Editing a nanobody against KhpA

The target was the bacterial RNA-binding protein KhpA.

Target sequence: MAVEELVSYIVKGLVDSPDHVLVNKVEGESTIMLELVVHPDDVELVRGEGGETLRHLKAVVSAASGRRKAILELMDGGSESSGEE

Starting nanobody (numbered sequentially along the chain, like the target): QVQLQESGGGLVQPGGSLRLSCAASGSLKGLRAMGWYRQDPGKGRELVALIYTDGATNYAGSVKGRFTISRDNAKNTVYLEMSSLKPEDTAVYYCNAYRAGPFGLDIIFWGQGTQVTVSS

The two are predicted to dock like this:
């Protein structure tokens, strides 16, 4: 199971609206960026208290990566400031 | 392949309004959502608004209440109505589309971008 499939599977299990989960892969030479969008009402489910769930998701993605480093980014629509990686 | 054609950007004064349009063509089976991202110089792209094929919408907090995304299904076109524009809305706005891919993934397509500048 590729890391992007794993992310899609896990996130759809975390949210209330799995049909609104979008996962896009952007490949580079040394990295894979996984861009995640969820329903606005599910953003806090994915982020978790204090950002804890999202940090664990990012750690799972990093640990499951193969030759290229995988990076997960939540493309949230809820906060103007944040994002980040 | 999906092609996206954007129009409607420009220069506007603070408090003004603009309407962006994005027409999709090509292989449109499996489209799940279309929308807009924007990019400030020196920063990554940020989500502005998305509309799903079932009509659900997703807005960035900074634009909620000021921007409205809509879709004309007959024309495969999405619109972003921007009102109460602020200087911080200045950016290149990119239309995008998500098409369902295998294994729970989505393929993303981008337009070329259109500049929106809000300046007095």
């Amino acid at each position: 199971m590729a890391v992007e499939e794993l992310v899609s599977y896990i996130v759809k299990g975390l949210v209330d609206s799995p049909d609104h989960v979008l996962v896009n892969k952007v490949e580079g030479e040394s990295t894979i960026m996984l861009e995640l969008v969820v329903h606005p009402d599910d953003v806090e489910l994915v982020r978790g208290e204090g950002g804890e769930t999202l940090r664990h998701l990012k750690a799972v993605v990093s640990a499951a990566s193969g030759r290229r480093k995988a990076i997960l980014e939540l493309m949230d629509g809820g906060s103007e400031s944040s994002g980040e990686e | 392949q999906v092609q996206l054609q954007e129009s409607g950007g420009g220069l506007v004064q603070p408090g003004g309004s603009l309407r962006l349009s994005c027409a999709a063509s090509g292989s449109l089976k499996g489209l799940r959502a279309m929308g807009w991202y924007r990019q400030d110089p020196g920063k990554g792209r940020e989500l502005v608004a998305l509309i799903y094929t079932d009509g659900a919408t997703n807005y960035a907090g900074s634009v909620k209440g000021r921007f409205t995304i809509s879709r004309d299904n007959a024309k495969n076109t999405v619109y972003l109505e921007m009102s109460s524009l602020k200087p911080e809305d200045t950016a290149v706005y990119y239309c995008n589309a998500y098409r369902a891919g295998p294994f729970g993934l989505d393929i993303i397509f981008w337009g070329q971008g259109t500049q929106v500048t809000v300046s007095s």

All structures and binding outcomes described here were computed, and none was measured in an experiment.

The first variant changed the nanobody's arginine 32 to phenylalanine, in CDR1, and was predicted to destabilize the complex severely. Arg32 had hydrogen bonded to the backbone of the target's Asp19 and Val21 and rested against its Leu22. With phenylalanine, no reliable bound arrangement emerged. A rigid aromatic ring may have fitted poorly where a flexible chain had lain beside exposed backbone.

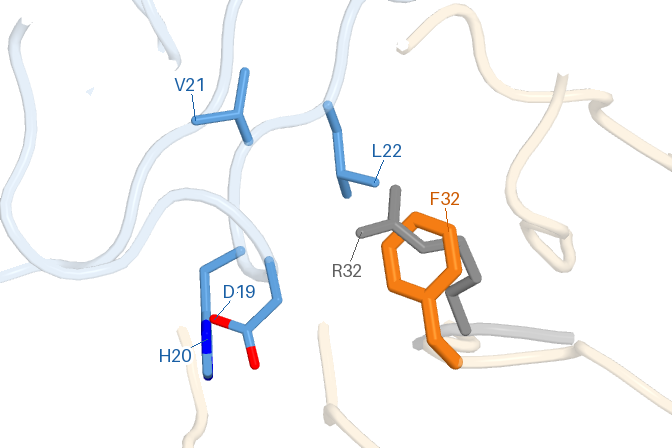
Arginine 32 to phenylalanine near the target's Asp19, Val21 and Leu22, with the old side chain gray, the new one orange and target residues blue. Throughout, dashed lines are the polar contacts of just the one model drawn; the text follows the consensus of the predictions, so the two can differ.

Changing tyrosine 98 to leucine, in CDR3, had a strongly negative predicted effect. Tyr98 had packed against the target's Leu22, and the variant could not be placed on the target with confidence. Leucine is also hydrophobic, so the result suggested that the reach or flat shape of the ring mattered.

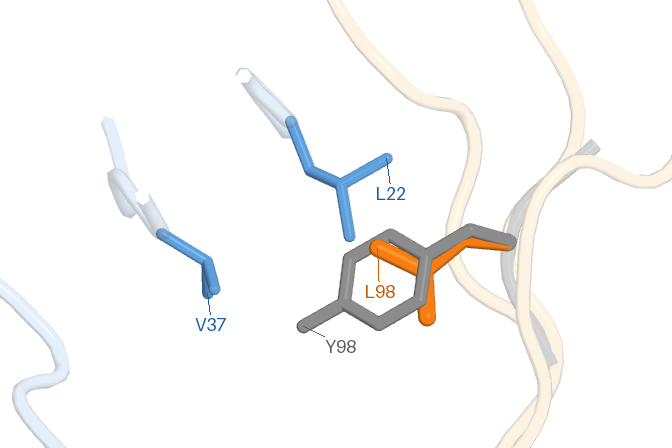
Tyrosine 98 to leucine, overlaid on the earlier pose, near the target's Leu22 and Val37.

Aspartate 106 to tyrosine, also in CDR3, ranked far lower than the starting design. Asp106 had lain against the target's Leu22 and hydrogen bonded to the backbone of Val23, partly through its own main chain. Tyrosine kept only the Leu22 contact. The nanobody's Leu105 gained contact with the target's Glu5, but Arg32 lost Val21 and Leu22, and Ala56 lost His20. The large ring probably pushed the loop away from the target strand.

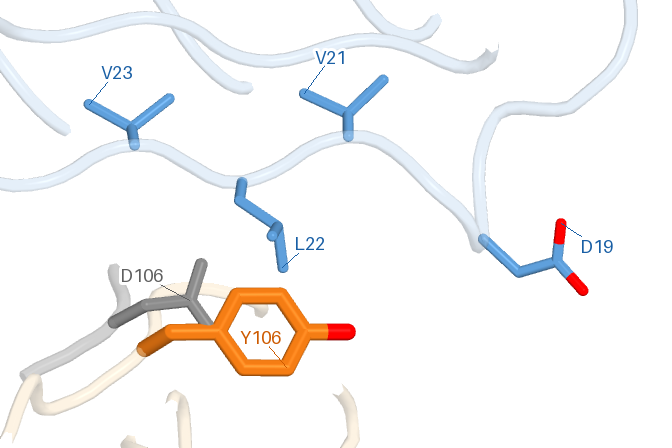
Aspartate 106 to tyrosine near the target's Leu22 and Val23.

Alanine 56 to valine, in CDR2, was predicted to stabilize the complex. Alanine had touched only the target's His20, whereas valine lay against both His20 and His39. Its additional methyl groups likely filled space between these loop histidines, whose rings can pack against nonpolar side chains. This variant became the best design so far.

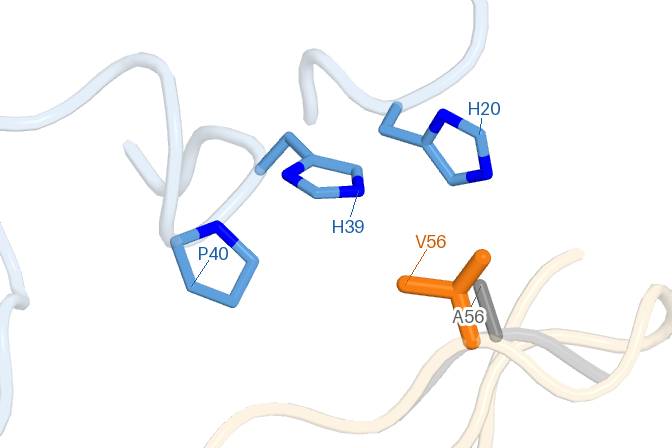
Alanine 56 to valine near the target's His20 and His39.

The next variant combined aspartate 54 to glutamate, asparagine 58 to aspartate, tyrosine 98 to phenylalanine and isoleucine 108 to lysine. It was predicted to be highly damaging and gave no trustworthy complex. On the target, Asp54 had hydrogen bonded to His20 and Asn58 to the Val38 backbone, while Tyr98 had packed on Leu22 and Ile108 on Asn24. Aspartate cannot donate a hydrogen bond as asparagine does, and it adds charge facing an acidic protein, but any of the edits could have been responsible.

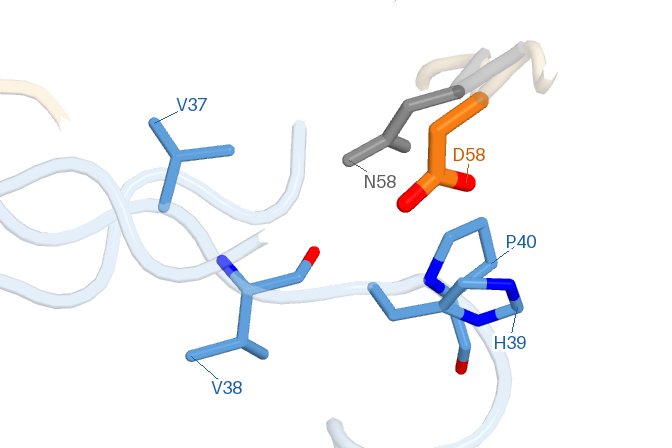
Asparagine 58 to aspartate, overlaid on the earlier pose, near the target's Val38 and Pro40.

Asparagine 58 to histidine, arginine 99 to leucine, aspartate 106 to asparagine and isoleucine 108 to valine were together predicted to be advantageous. His58 kept the hydrogen bond to the target's Val38 backbone and the packing on Pro40, and also reached Asp76, touching it and bonding to its backbone. The nanobody's Gly61 gained a main-chain hydrogen bond with the target's Gly77, while Arg32 lost its bond to Val21. Asn106 and Val108 preserved their predecessors' contacts, and position 99 had no persistent contact before or after. The wider reach of histidine was a plausible cause, though it was not isolated. All four edits were carried forward in the new best design so far.

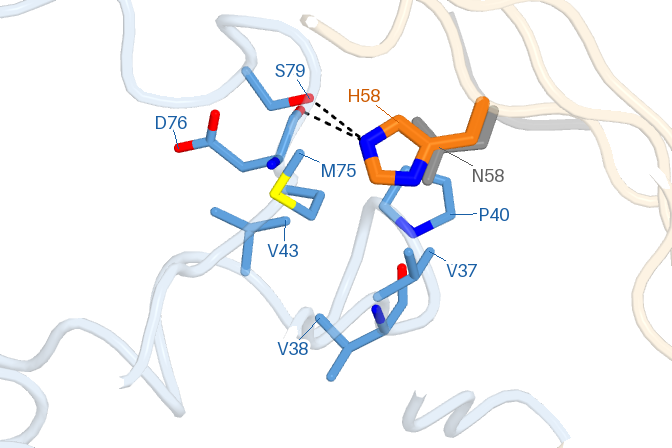
Asparagine 58 to histidine near the target's Val38, Pro40 and Asp76.

A variant with alanine 33 to tyrosine, tyrosine 52 to phenylalanine, valine 56 to isoleucine and phenylalanine 103 to leucine ranked much lower than the best design so far. Its position on the target was unresolved. Ala33 had only grazed the target's Leu22, Tyr52 had covered His20 and Leu22 and bonded to the His20 backbone, Val56 had met His20 and His39, and Phe103 had rested on Glu5. Crowding at 33 or 56 and removal of the Tyr52 hydroxyl were all possible causes.

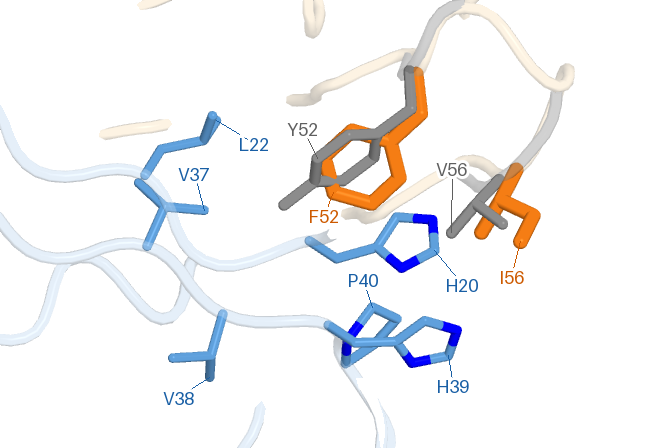
Tyrosine 52 to phenylalanine and valine 56 to isoleucine, overlaid on the earlier pose, near the target's His20, Leu22 and His39.

For aspartate 54 to glutamate, tyrosine 98 to glutamate, leucine 105 to valine and valine 108 to isoleucine, the combined predicted effect was strongly negative. No dependable binding mode remained. Glu98 put a charge where a ring had covered the target's Leu22, and Val105 shortened a side chain that had reached Glu4 and Val23. The other edits lengthened residues touching the target's His20 and Asn24. Their separate effects could not be distinguished.

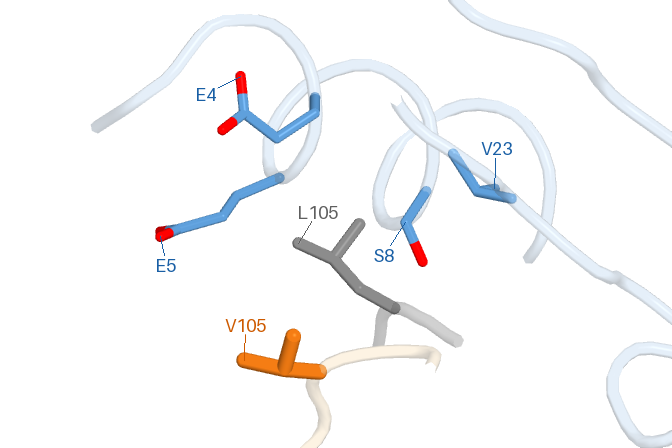
Leucine 105 to valine, overlaid on the earlier pose, near the target's Glu4 and Val23.

Tyrosine 59 to leucine, in CDR2, was predicted to be tolerated and ranked about level with the best design so far. Tyr59 had only brushed the target's Asp76 and Gly77, and leucine made no lasting contact. The nanobody's His58 lost Asp76 and its Gly61 lost the bond to Gly77, which suggested that these outer contacts contributed little. The edit was not kept.

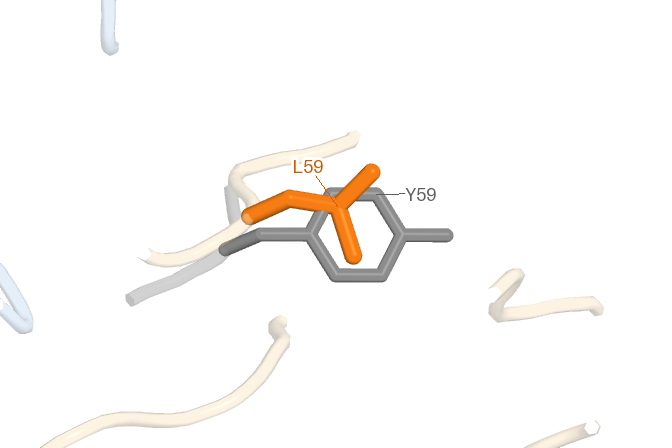
Tyrosine 59 to leucine, with no target residue close enough to be drawn.

On its own, tyrosine 52 to isoleucine was predicted to destabilize the complex greatly. The variant had no convincing bound pose. Tyr52 had offered a broad ring to the target's His20 and Leu22, along with a hydrogen bond to the His20 backbone. A short, branched side chain without a hydroxyl could presumably do neither job well.

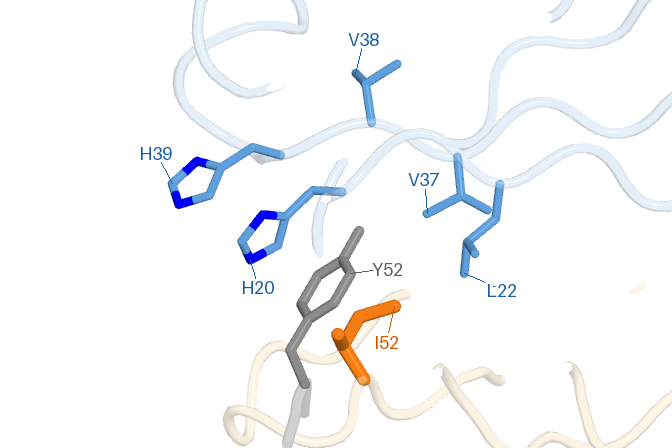
Tyrosine 52 to isoleucine near the target's His20 and Leu22.

Leucine 50 to aspartate, in CDR2, was predicted to be very damaging. Leu50 had made only glancing contact with the target's Leu22 and Val37, yet the complex could no longer be modelled with confidence. Lost contacts hardly explained this. More likely, a carboxylate was costly to shield from water beside those hydrophobic residues.

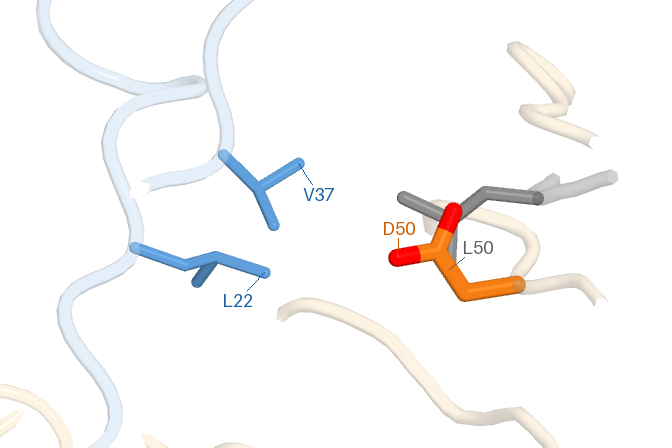
Leucine 50 to aspartate near the target's Leu22 and Val37.

Tyrosine 52 to lysine, aspartate 54 to proline, tyrosine 98 to leucine and phenylalanine 103 to glutamine together ranked far lower, with no reliable pose. The set removed both rings that had packed on the target's Leu22, the side chain that had bonded to His20, and the ring against Glu5. The leucine at 98 had already had a large negative predicted effect alone, so little could be inferred about the others.

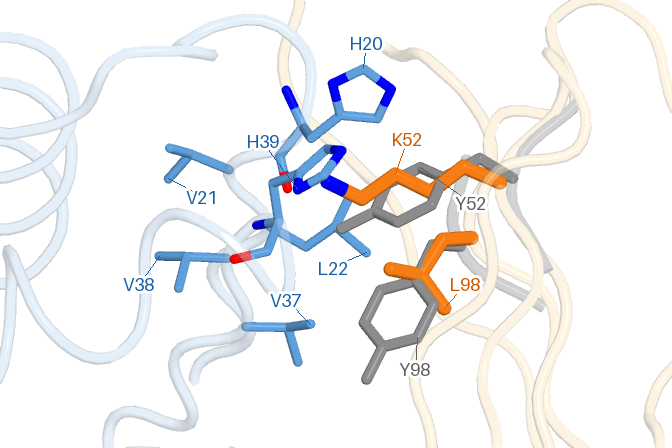
Tyrosine 52 to lysine and tyrosine 98 to leucine, overlaid on the earlier pose, near the target's His20 and Leu22.

The predicted effect of lysine 29 to serine, threonine 53 to serine, valine 56 to alanine and histidine 58 to asparagine was negative. Positions 29 and 53 had no sustained target contact in either form. Ala56 lost the target's His39 and only skimmed His20, while Asn58 kept Val38 and Pro40 but lost Asp76. The nanobody's Leu50 packed more closely on Val37, apparently without compensating. The result fitted the earlier gain from valine at 56, although the edits were not separated.

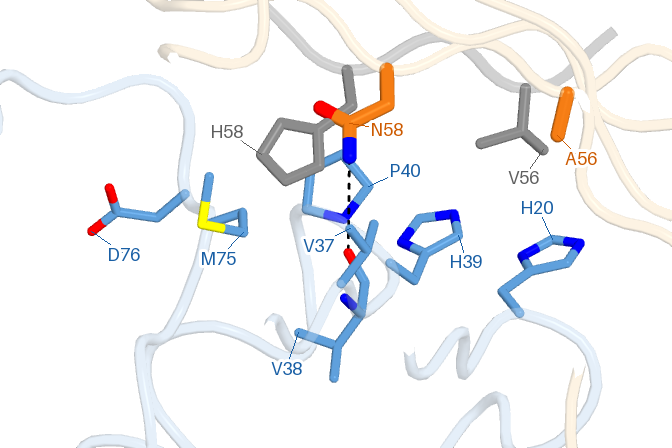
Histidine 58 to asparagine and valine 56 to alanine near the target's His20, Val38, His39 and Asp76.

Tyrosine 52 to glycine, valine 56 to aspartate, phenylalanine 103 to tyrosine and glycine 104 to alanine were jointly predicted to destabilize the complex sharply. No credible pose was found. Gly52 removed the ring over the target's His20 and Leu22, and Asp56 replaced nonpolar packing on His20 and His39 with a charge. In CDR3, the edits added a hydroxyl near Glu5 and a methyl group to the residue whose backbone had bonded to Ser8. Losing Tyr52 may have been enough.

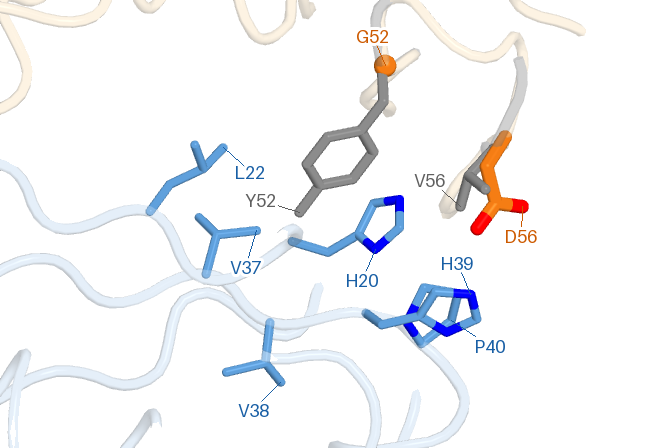
Valine 56 to aspartate and tyrosine 52 to glycine, overlaid on the earlier pose, near the target's His20, Leu22 and His39.

A variant carrying arginine 32 to asparagine, tyrosine 52 to phenylalanine, tyrosine 59 to leucine and phenylalanine 103 to leucine ranked lower. Asn32 lost the bond to the target's Asp19 and scarcely reached Leu22. Phe52 still packed on His20 and Leu22 but lacked the hydrogen bond, and Leu103 still touched Glu5. As before with Leu59, the bonds to Asp76 and Gly77 disappeared. The surviving pose suggested that a ring at 52 preserved much of the fit, but the decline could not be assigned to one edit.

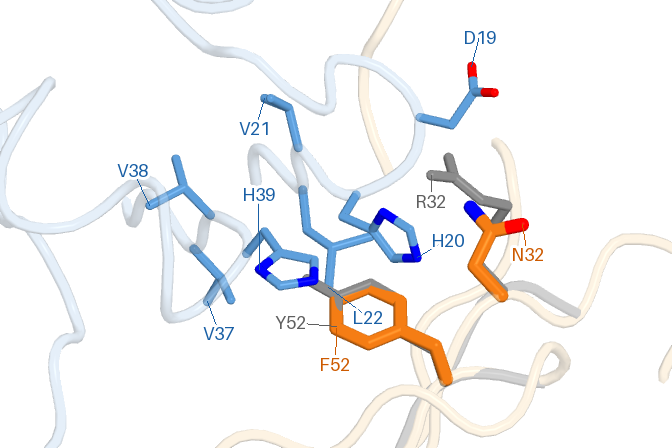
Tyrosine 52 to phenylalanine and arginine 32 to asparagine near the target's Asp19, His20 and Leu22.

Valine 56 to alanine, histidine 58 to asparagine, asparagine 106 to tyrosine and valine 108 to isoleucine were predicted to be severely damaging as a set. The model gave no dependable complex. Three edits restored starting residues, at positions facing the target's His20, Val38 and Asn24. That made Tyr106 the likeliest main cause, since it had earlier disrupted hydrogen bonding to the target's Val23.

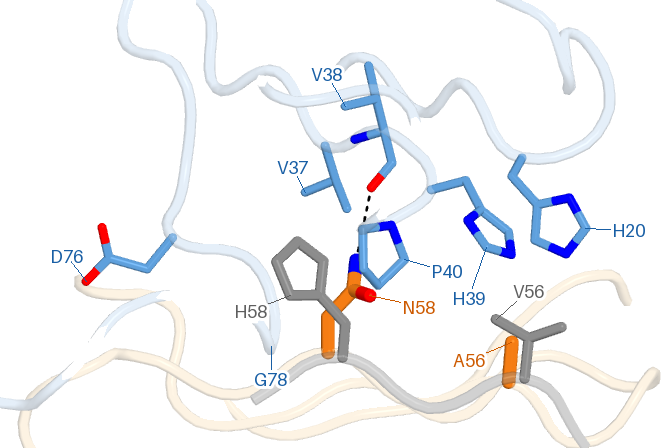
Histidine 58 to asparagine and valine 56 to alanine near the target's His20, Val38 and His39.

Arginine 32 to glutamine was predicted to stabilize the complex and was kept. Gln32 retained the packing on the target's Leu22 and gave up the hydrogen bond to the Asp19 backbone, so the contacts did not explain the gain. Glutamine may have been long and flexible enough to reach Leu22 while avoiding the cost of partly burying a charge.

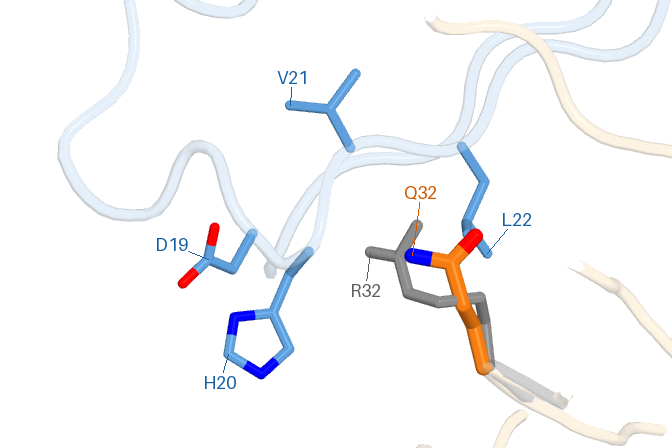
Arginine 32 to glutamine near the target's Asp19 and Leu22.

This variant was the best overall and ranked far higher than the starting design, with a confidently predicted interface. It differed from the start by Gln32, Val56, His58, Leu99, Asn106 and Val108.

Final sequence: QVQLQESGGGLVQPGGSLRLSCAASGSLKGLQAMGWYRQDPGKGRELVALIYTDGVTHYAGSVKGRFTISRDNAKNTVYLEMSSLKPEDTAVYYCNAYLAGPFGLNIVFWGQGTQVTVSS

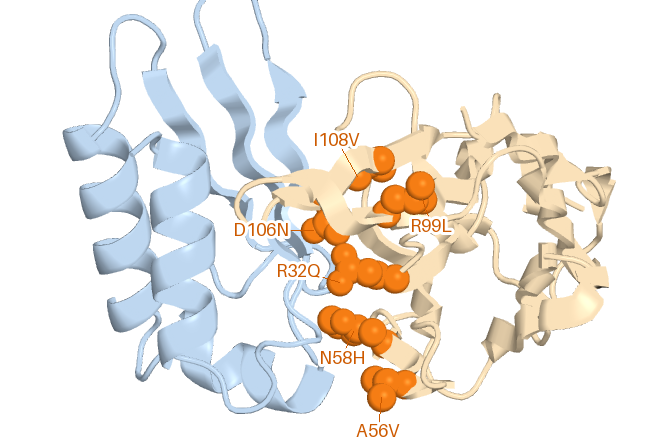
The final complex, with the target pale blue, the nanobody pale orange and side chains that differ from the start as orange spheres.

The predictions favored a binder that surrounded KhpA's Leu22 and neighboring His20. That meant tyrosines at nanobody positions 52 and 98, a flexible neutral glutamine at 32, and a nonpolar residue at 50. Valine at 56 suited the target's His20 and His39, beside an Asp54 that bonded to His20. A compact polar residue at 106 preserved backbone pairing with the target's Val23, and histidine at 58, favored as part of a group, bonded to the Val38 backbone.

Further out, the nanobody's Phe103, Gly104 and Leu105 met the target helix at Glu4, Glu5 and Ser8, and Val108 touched Asn24. Framework Tyr37 packed on the target's Met75, and Arg45 formed a salt bridge with its Glu35. None of these nanobody positions was tested alone. The predictions argued most clearly against aromatic bulk at 32 or 106, aliphatic replacements for Tyr52 or Tyr98, and a negative charge at 50 beside the target's Leu22 and Val37.